The target is a helix-turn-helix protein from Paenibacillus, possibly a single domain of it, and the binder is a 72-residue minibinder. Nothing here is measured: every structure and outcome is a computed prediction.

Target sequence: MSHPLSINLEQQKLLASALRVKLLHALKDTPRTVKQISVQLEETPGNVHYHLKRLLEGKLVEIVETRELNGIVEKYYKSVATVFHSRSHPRPGVETRLLLSAEEALQLKQEFVELLGKWEERTSLRKREPDHRDLLINVDIVPAEEGH

Starting design: MSRRRREESEEERERRIRRFLEETEPTFSYFERLIEEEEENGNGDGRLSDEFFERFPSLQHLYFELLDALQQ

In silico complex, binder last:
Amino acid sequence: MSHPLSINLEQQKLLASALRVKLLHALKDTPRTVKQISVQLEETPGNVHYHLKRLLEGKLVEIVETRELNGIVEKYYKSVATVFHSRSHPRPGVETRLLLSAEEALQLKQEFVELLGKWEERTSLRKREPDHRDLLINVDIVPAEEGH
Amino acid sequence: MSRRRREESEEERERRIRRFLEETEPTFSYFERLIEEEEENGNGDGRLSDEFFERFPSLQHLYFELLDALQQ
Repeated sequence: MSHPLSINLEQQKLLASALRVKLLHALKDTPRTVKQISVQLEETPGNVHYHLKRLLEGKLVEIVETRELNGIVEKYYKSVATVFHSRSHPRPGVETRLLLSAEEALQLKQEFVELLGKWEERTSLRKREPDHRDLLINVDIVPAEEGH
Repeated sequence: MSRRRREESEEERERRIRRFLEETEPTFSYFERLIEEEEENGNGDGRLSDEFFERFPSLQHLYFELLDALQQ
């Protein structure tokens, strides 16, 4: 797992924009310029710059390099973390061991992602009722010998 | 929901993941609008913040993970 960042409420509100989440994702591993991001996300450079300014002000991205070529200055942006958490909790969990091929492990991960997406869509706007419990779901698929 | 999808082509999986992403974006817009309304009315009672923290971070993480799945 990469370095997670615990974010405050104002930072979380910035991530209510799907475009800003896409920007963070595009910047998680590789620094990129506005132009590179604009091409990758099929957004105008002006729109990308506007949202990057918001993320920069919110300290979710940083400028990691500035280059000048032929009088043109280009800034390279990168996300400050690769994983973002709004809260940090130790989690109780249940582990199991499965003997899987690499292809099967990838497929299982994707099935979990899709399953959780459907549940989040089903419940995302639900009004809270007394019989509801706030449940955190975390799924880790890792080699048993490397970390667990 | 959990069908025998292991025979699905990579292109079919990618299209399905993109559809999931598109289907979640209105929920992002809804929360963005609620945040704007709370800021207009001041940082009033904190109810939006509690609901936002309890429900929206899972959606953000899932959206992020779906983007990861597309880059494979």

The binder sits with two helices against the target. On helix 1, Phe28 covers target Ala16, Ser17, Ala18 and Val21, Ile35 rests on target Lys13, and Glu25 and Glu32 form salt bridges with target Lys22 and Arg20. Helix 2 runs from target Leu9, met by binder Phe52 and Phe53, to target His25 and Lys28, met by binder Asp68. All substitutions below are in the binder.

## Variant 1: position 56

Phe56→Leu replaces a helix 2 ring that lies against target Leu15 and Ala16. Introduce it and what you get is a large improvement in predicted binding, making this the working design.

Leu56 keeps only the Ala16 contact. The pose shifts, bringing binder Glu32 onto target Ala16 and binder Leu67 onto target Val21. A smaller hydrophobic side chain probably lets the helices settle more snugly.

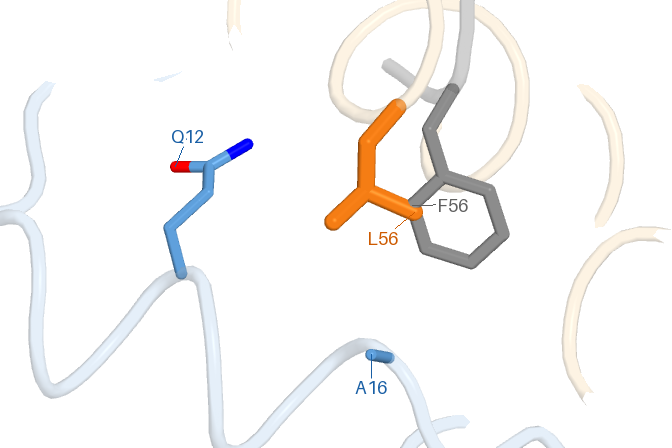
Phe56→Leu near target Gln12 and Ala16, with the old binder overlaid on the new pose, the old side chain gray, the new one orange and target residues blue. In every panel, a dashed line is a polar contact in that particular model; the text goes by what most predictions agree on, which may be fewer bonds.

## Variant 2: positions 57 and 68

Pro57→Phe + Asp68→Ser changes helix 2 at a proline that grazes target Gln12 and an aspartate that hydrogen-bonds to target His25 and pairs with Lys28. Modelled in complex with the target, the variant is seemingly a stronger binder, and it becomes the working design.

Phe57 reaches target Phe84, while Ser68 keeps the His25 hydrogen bonds but gives up the salt bridge. In the shifted pose, binder Glu32 pairs with target Arg20, although binder Glu39 nears the like-charged target Glu10. Aromatic packing and removal of a helix-straining proline could explain the gain, but neither substitution is tested alone.

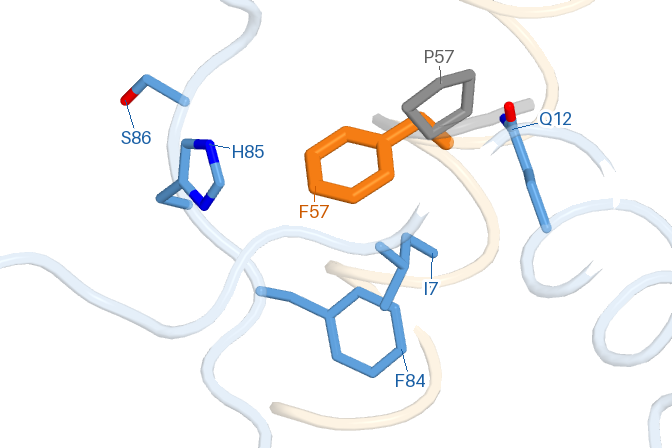
Pro57→Phe near target Gln12, Phe84 and His85, with the old binder overlaid on the new pose.

## Variant 3: positions 60, 61, 65 and 71

Gln60→Ala + His61→Gln + Glu65→Asp + Gln71→Glu all lie on helix 2. Gln60 hydrogen-bonds to the backbone of target Gln12 and Leu15 and touches Leu15 and Phe84. His61 contacts target Phe84 and His85, Gln71 contacts target His25, and Glu65 has no steady partner. As far as binding the target goes, the set is predicted to be beneficial, and it joins the working design.

Ala60 retains the packing without the hydrogen bonds. Gln61 stays on Phe84 and bonds to the His85 backbone, Asp65 brushes target Arg91, and Glu71 adds a salt bridge to target Lys28. Binder Phe57 gains target Leu15 as a few contacts with target Gln12 and Ser17 lapse. Closer hydrophobic packing and the new polar links may both contribute.

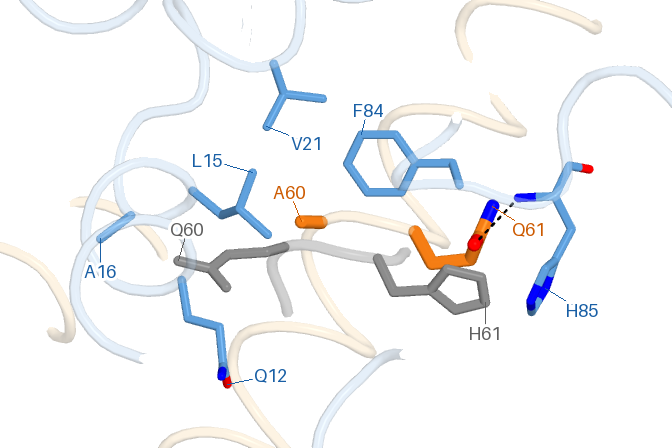
Gln60→Ala + His61→Gln beside target Leu15, Phe84 and His85.

## Variant 4: positions 29 and 53

Ser29→Glu + Phe53→Leu alters a helix 1 residue with no steady contact and a helix 2 ring on target Leu9, Gln12 and Lys13. The binding outlook is likely neutral, so the working design stands.

Glu29 finds no partner. Leu53 holds Leu9 and Gln12 but not Lys13, and binder Gln61 loses its bond to target His85. Leucine apparently supplies enough nonpolar surface here.

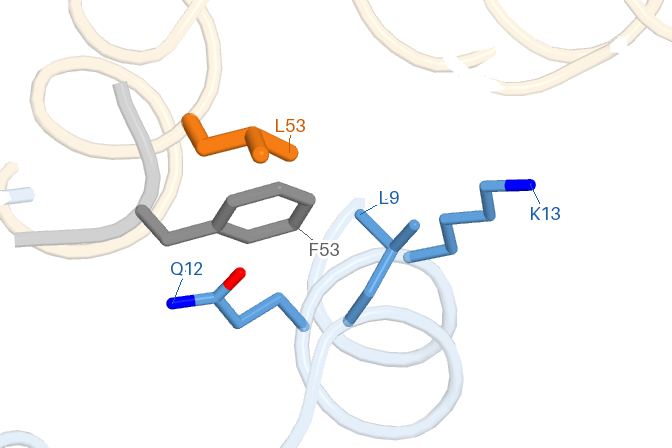
Phe53→Leu beside target Leu9, Gln12 and Lys13.

## Variant 5: positions 24, 27, 50 and 64

In Thr24→Met + Thr27→Leu + Asp50→Glu + Phe64→Arg, the helix 1 threonines have no steady contacts, Asp50 grazes target Met1, and Phe64 lies on target Val21, His25 and Phe84. Introduce these and you get essentially no shift in predicted binding, and none is kept.

Arg64 retains His25 and Phe84 but loses Val21, Glu50 is free, and binder Glu71 replaces Ser68 in hydrogen-bonding to His25. Leu27 meets target Glu103, while Met24 brushes target Ala102, which binder Phe20 now contacts. Gains and losses may cancel.

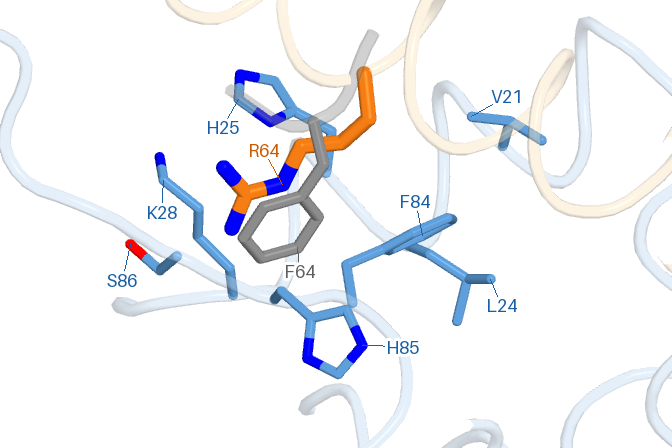
Phe64→Arg among target Val21, His25 and Phe84.

## Variant 6: positions 24, 61, 63 and 69

Thr24→Asn + Gln61→Phe + Tyr63→Leu + Ala69→Ser changes two interface residues: Gln61, on target Phe84 and His85, and Tyr63, on target Ala18, Val21 and Lys22. The other two have no steady contacts. As modelled, the variant is seemingly a much weaker binder and is dropped.

No reliable pose emerges, so new contacts cannot be read. Phenylalanine cannot make glutamine's side-chain hydrogen bond, and leucine covers less surface than tyrosine, so either could be responsible.

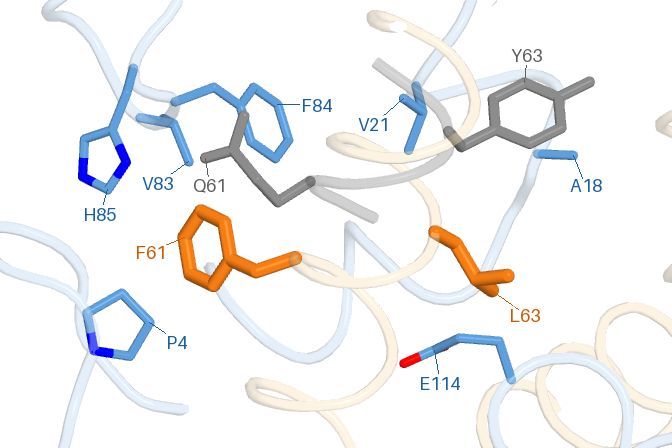
Gln61→Phe + Tyr63→Leu overlaid on the working design's pose, near target Ala18, Val21, Phe84 and His85.

## Variant 7: position 50

Asp50→Phe replaces a helix 2 residue that only skims target Met1. For binding the target, it is predicted to be neutral, and Asp50 stays.

The pose moves, but Phe50 finds no lasting partner. A hydrophobic ring presumably adds little without a surface to bury against.

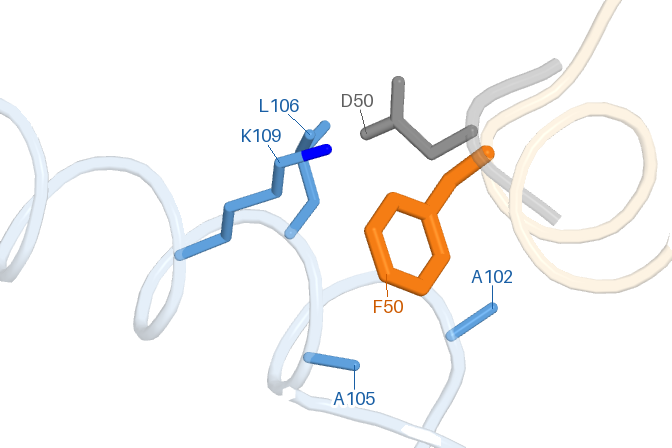
Asp50→Phe with target Ala102, Ala105, Leu106 and Lys109, the old binder overlaid on the new pose.

## Variant 8: positions 25 and 67

Glu25→Asp + Leu67→His shortens a residue now resting on target Ala18 and replaces one lying against target Lys22 and His25. The binding outlook is likely strongly negative, and the pair is discarded.

The complex cannot be modelled with confidence. A polar ring may suit the hydrocarbon stem of Lys22 poorly, though aspartate's shorter reach and lower helix propensity could also matter.

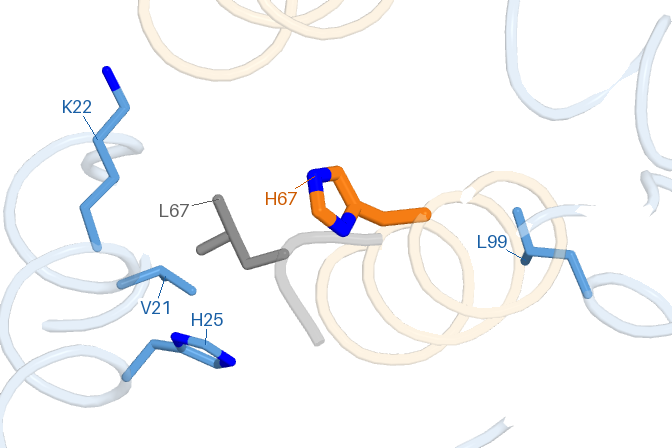
Leu67→His overlaid on the working design's pose, near target Val21, Lys22 and His25.

## Variant 9: positions 16, 28, 51 and 67

Arg16→Phe + Phe28→Ile + Glu51→Trp + Leu67→Thr changes Phe28, which spans target Ala16 to Ala18 and Val21, and Leu67, on target Lys22 and His25. Arg16 and Glu51 lack steady contacts. Introduce the set and what you get is a steep decline in predicted binding, so it is rejected.

There is no dependable pose. Isoleucine and threonine are smaller than the residues they replace and branch near the backbone, so they may leave both patches poorly covered.

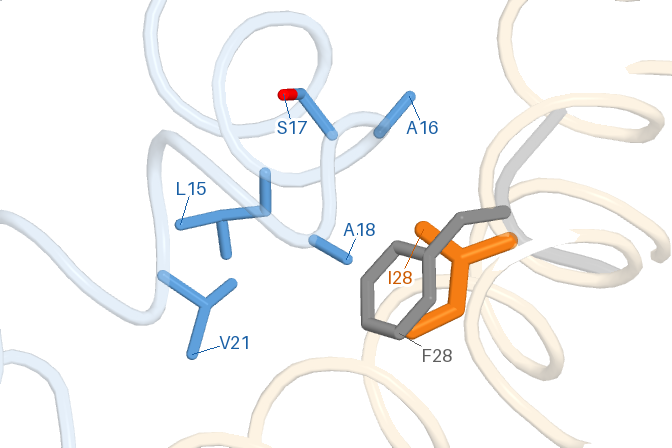
Phe28→Ile overlaid on the working design's pose, near target Ala16, Ser17, Ala18 and Val21.

## Variant 10: positions 56, 60, 61 and 63

Leu56→Trp + Ala60→Thr + Gln61→Tyr + Tyr63→Glu reworks the middle of helix 2. Leu56 touches target Ala16, Ala60 target Leu15 and Phe84, Gln61 target Phe84 and His85, and Tyr63 target Ala18, Val21 and Lys22. The modelled variant is seemingly a far weaker binder and is set aside.

Its placement is uncertain. Extra bulk at 56 would fit the earlier preference for leucine over phenylalanine as an explanation, but crowding at 60 or 61, or a charge against Val21, is also plausible.

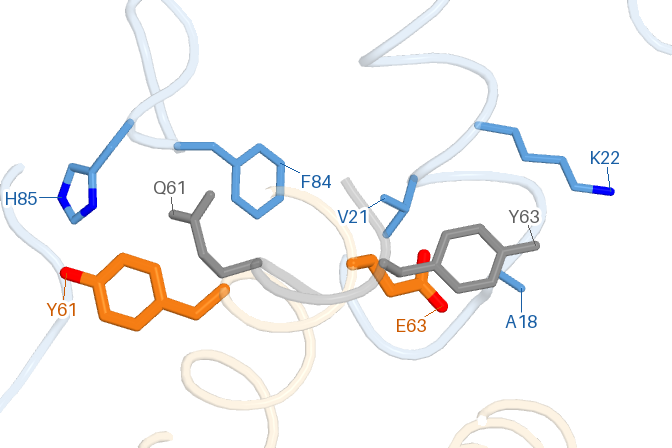
Gln61→Tyr + Tyr63→Glu overlaid on the working design's pose, near target Val21, Lys22, Phe84 and His85.

## Variant 11: position 54

Glu54→Asp shortens a helix 2 side chain in marginal contact with target Ser2. As far as binding goes, it is computed to be neutral and is not adopted.

Asp54 has no steady contact in the shifted pose, suggesting that the touch on Ser2 contributes little.

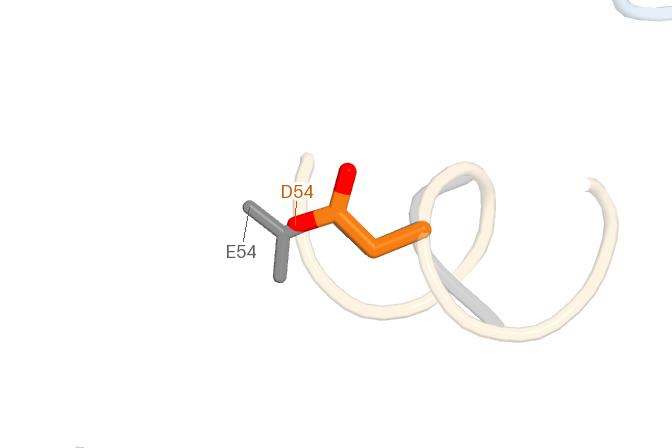
Glu54→Asp, with the old binder overlaid on the new pose and no target residue close enough to draw.

## Variant 12: positions 26, 32, 53 and 64

In Pro26→Trp + Glu32→Ile + Phe53→Met + Phe64→Leu, only Pro26 lacks a steady contact. Glu32 touches target Ala16 and pairs with Arg20, Phe53 covers target Leu9, Gln12 and Lys13, and Phe64 covers target Val21, His25 and Phe84. The binding outlook is likely very poor, and the working design is unchanged.

No trustworthy pose results. Earlier variants tolerate losing either ring, which casts suspicion on the lost salt bridge or the replaced proline, though the damage may be cumulative.

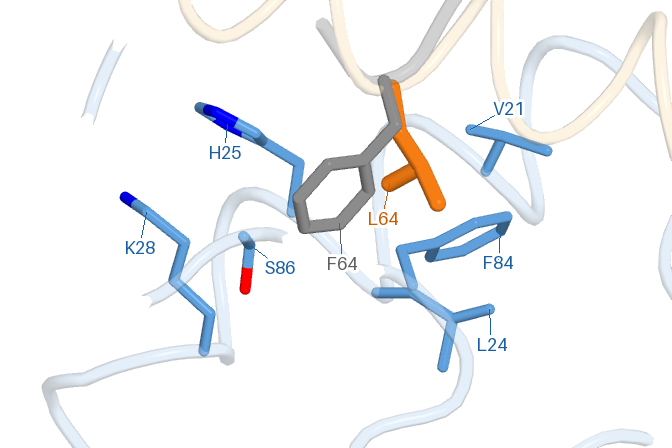
Phe64→Leu overlaid on the working design's pose, near target Val21, His25 and Phe84.

## Variant 13: positions 28, 66, 67 and 72

Phe28→Met + Leu66→Lys + Leu67→Gly + Gln72→Val removes the ring over target Ala16 to Ala18 and Val21, and the leucine on target Lys22 and His25. Leu66 and the terminal Gln72 have no steady partners. Introduce these and predicted binding falls sharply, so none is retained.

The model gives no convincing complex. Glycine offers no side chain and tends to loosen helices, while flexible methionine may be a poor stand-in for a flat ring.

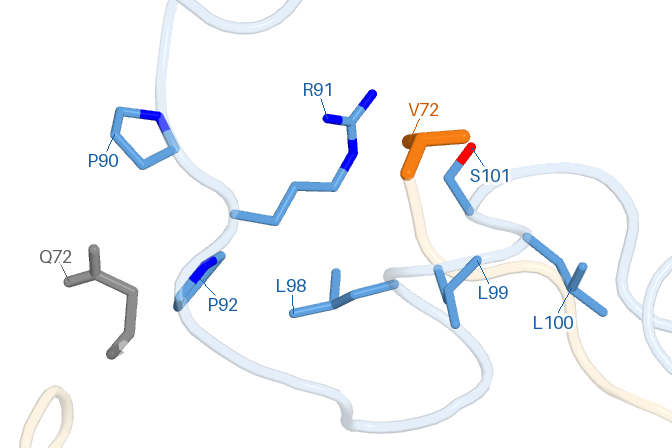
Gln72→Val overlaid on the working design's pose, near target Pro90, Arg91, Pro92 and Leu99.

## Variant 14: positions 35, 50, 65 and 72

Ile35→Asp + Asp50→Trp + Asp65→Tyr + Gln72→Val replaces an isoleucine on target Lys13, aspartates grazing target Met1 and Arg91, and the free terminal residue. In the model, this is seemingly a much weaker binder, and it is not pursued.

No pose is well supported. Position 50 has already accepted an aromatic residue, so Ile35→Asp is a likelier suspect, though unproven. Despite the opposite charges, aspartate cannot reproduce nonpolar packing along a lysine stem.

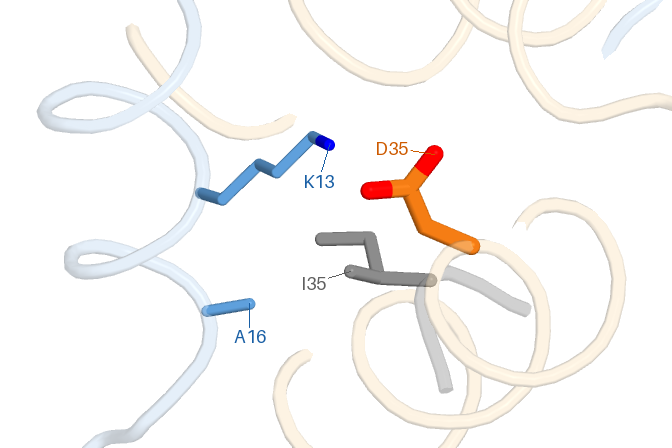
Ile35→Asp overlaid on the working design's pose, near target Lys13 and Ala16.

## Variant 15: position 10

Glu10→Ser changes an early helix 1 residue of the binder with no steady target contact. For binding, it is predicted to be neutral, and the glutamate remains.

The pose shifts, but Ser10 also finds no partner, consistent with a position outside the interface.

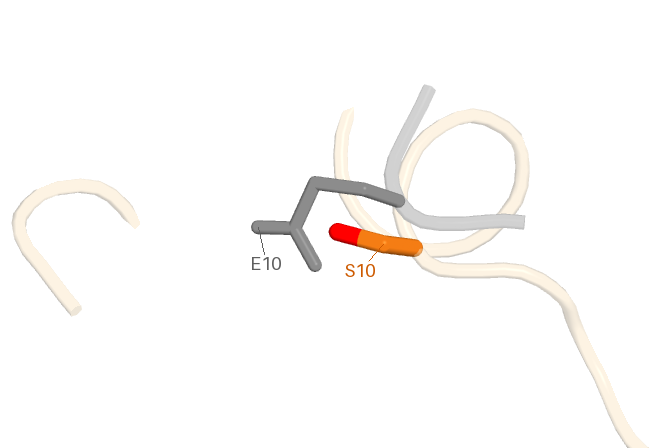
Glu10→Ser, with no target residue close enough to draw.

## Variant 16: position 67

Leu67→Phe enlarges the residue against target Lys22 and His25. The binding outlook is likely negative, so leucine stays.

Phe67 keeps both contacts and adds target Val21, but in the shifted pose binder Tyr63 loses Val21 and Lys22, and binder Gln61 loses its bond to target His85. The ring seems to gain its contact at its neighbours' expense.

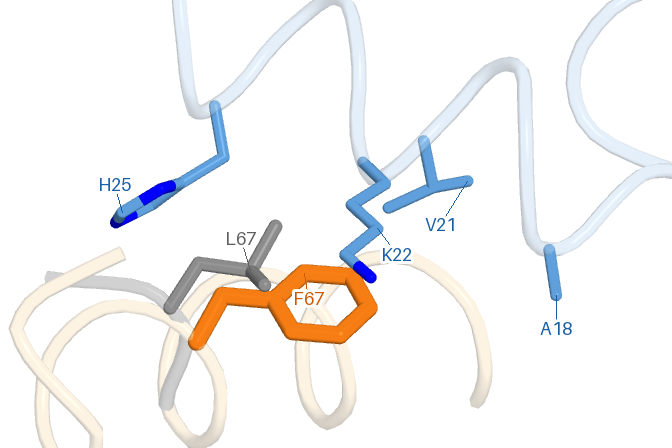
Leu67→Phe beside target Ala18, Val21, Lys22 and His25.

## The final design

The best design is variant 3, carrying Phe56→Leu + Pro57→Phe + Gln60→Ala + His61→Gln + Glu65→Asp + Asp68→Ser + Gln71→Glu. It is predicted to bind far better than the starting design, with a confidently modelled interface.

Final sequence: MSRRRREESEEERERRIRRFLEETEPTFSYFERLIEEEEENGNGDGRLSDEFFERLFSLAQLYFDLLSALEQ

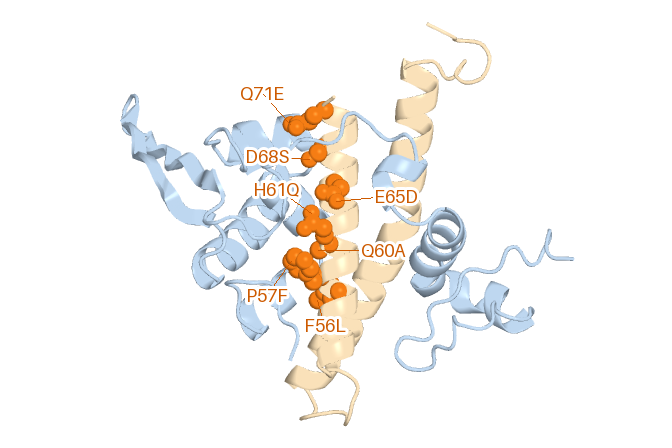
The final complex, with the target pale blue, the binder pale orange and side chains that differ from the start as orange spheres.

## What this target wants

The predictions favor hydrophobic coverage of target Leu15, Ala16, Ala18, Val21 and Phe84, with side chains sized to fit. The clearest evidence comes from single substitutions at binder positions 56 and 67, where leucine outperforms phenylalanine. Evidence from combined substitutions supports aromatic residues at 28, 57 and 63, a small one at 60 and a nonpolar one at 35.

Around this core, the favored design pairs binder Glu32, Glu39 and Glu71 with target Arg20, Lys13 and Lys28, and hydrogen-bonds binder Gln61 and Ser68 to the target His85 backbone and His25. Binder positions 53 and 64 also carry packing but appear more forgiving, while the changes tried at 10 and 54, and phenylalanine at 50, make little difference.

The predictions argue against extra bulk at 56 or 67 and, less directly, against polar residues or glycine at 67, aromatics at 61, acids at 35 or 63, and giving up Phe28 or the salt bridge to target Arg20.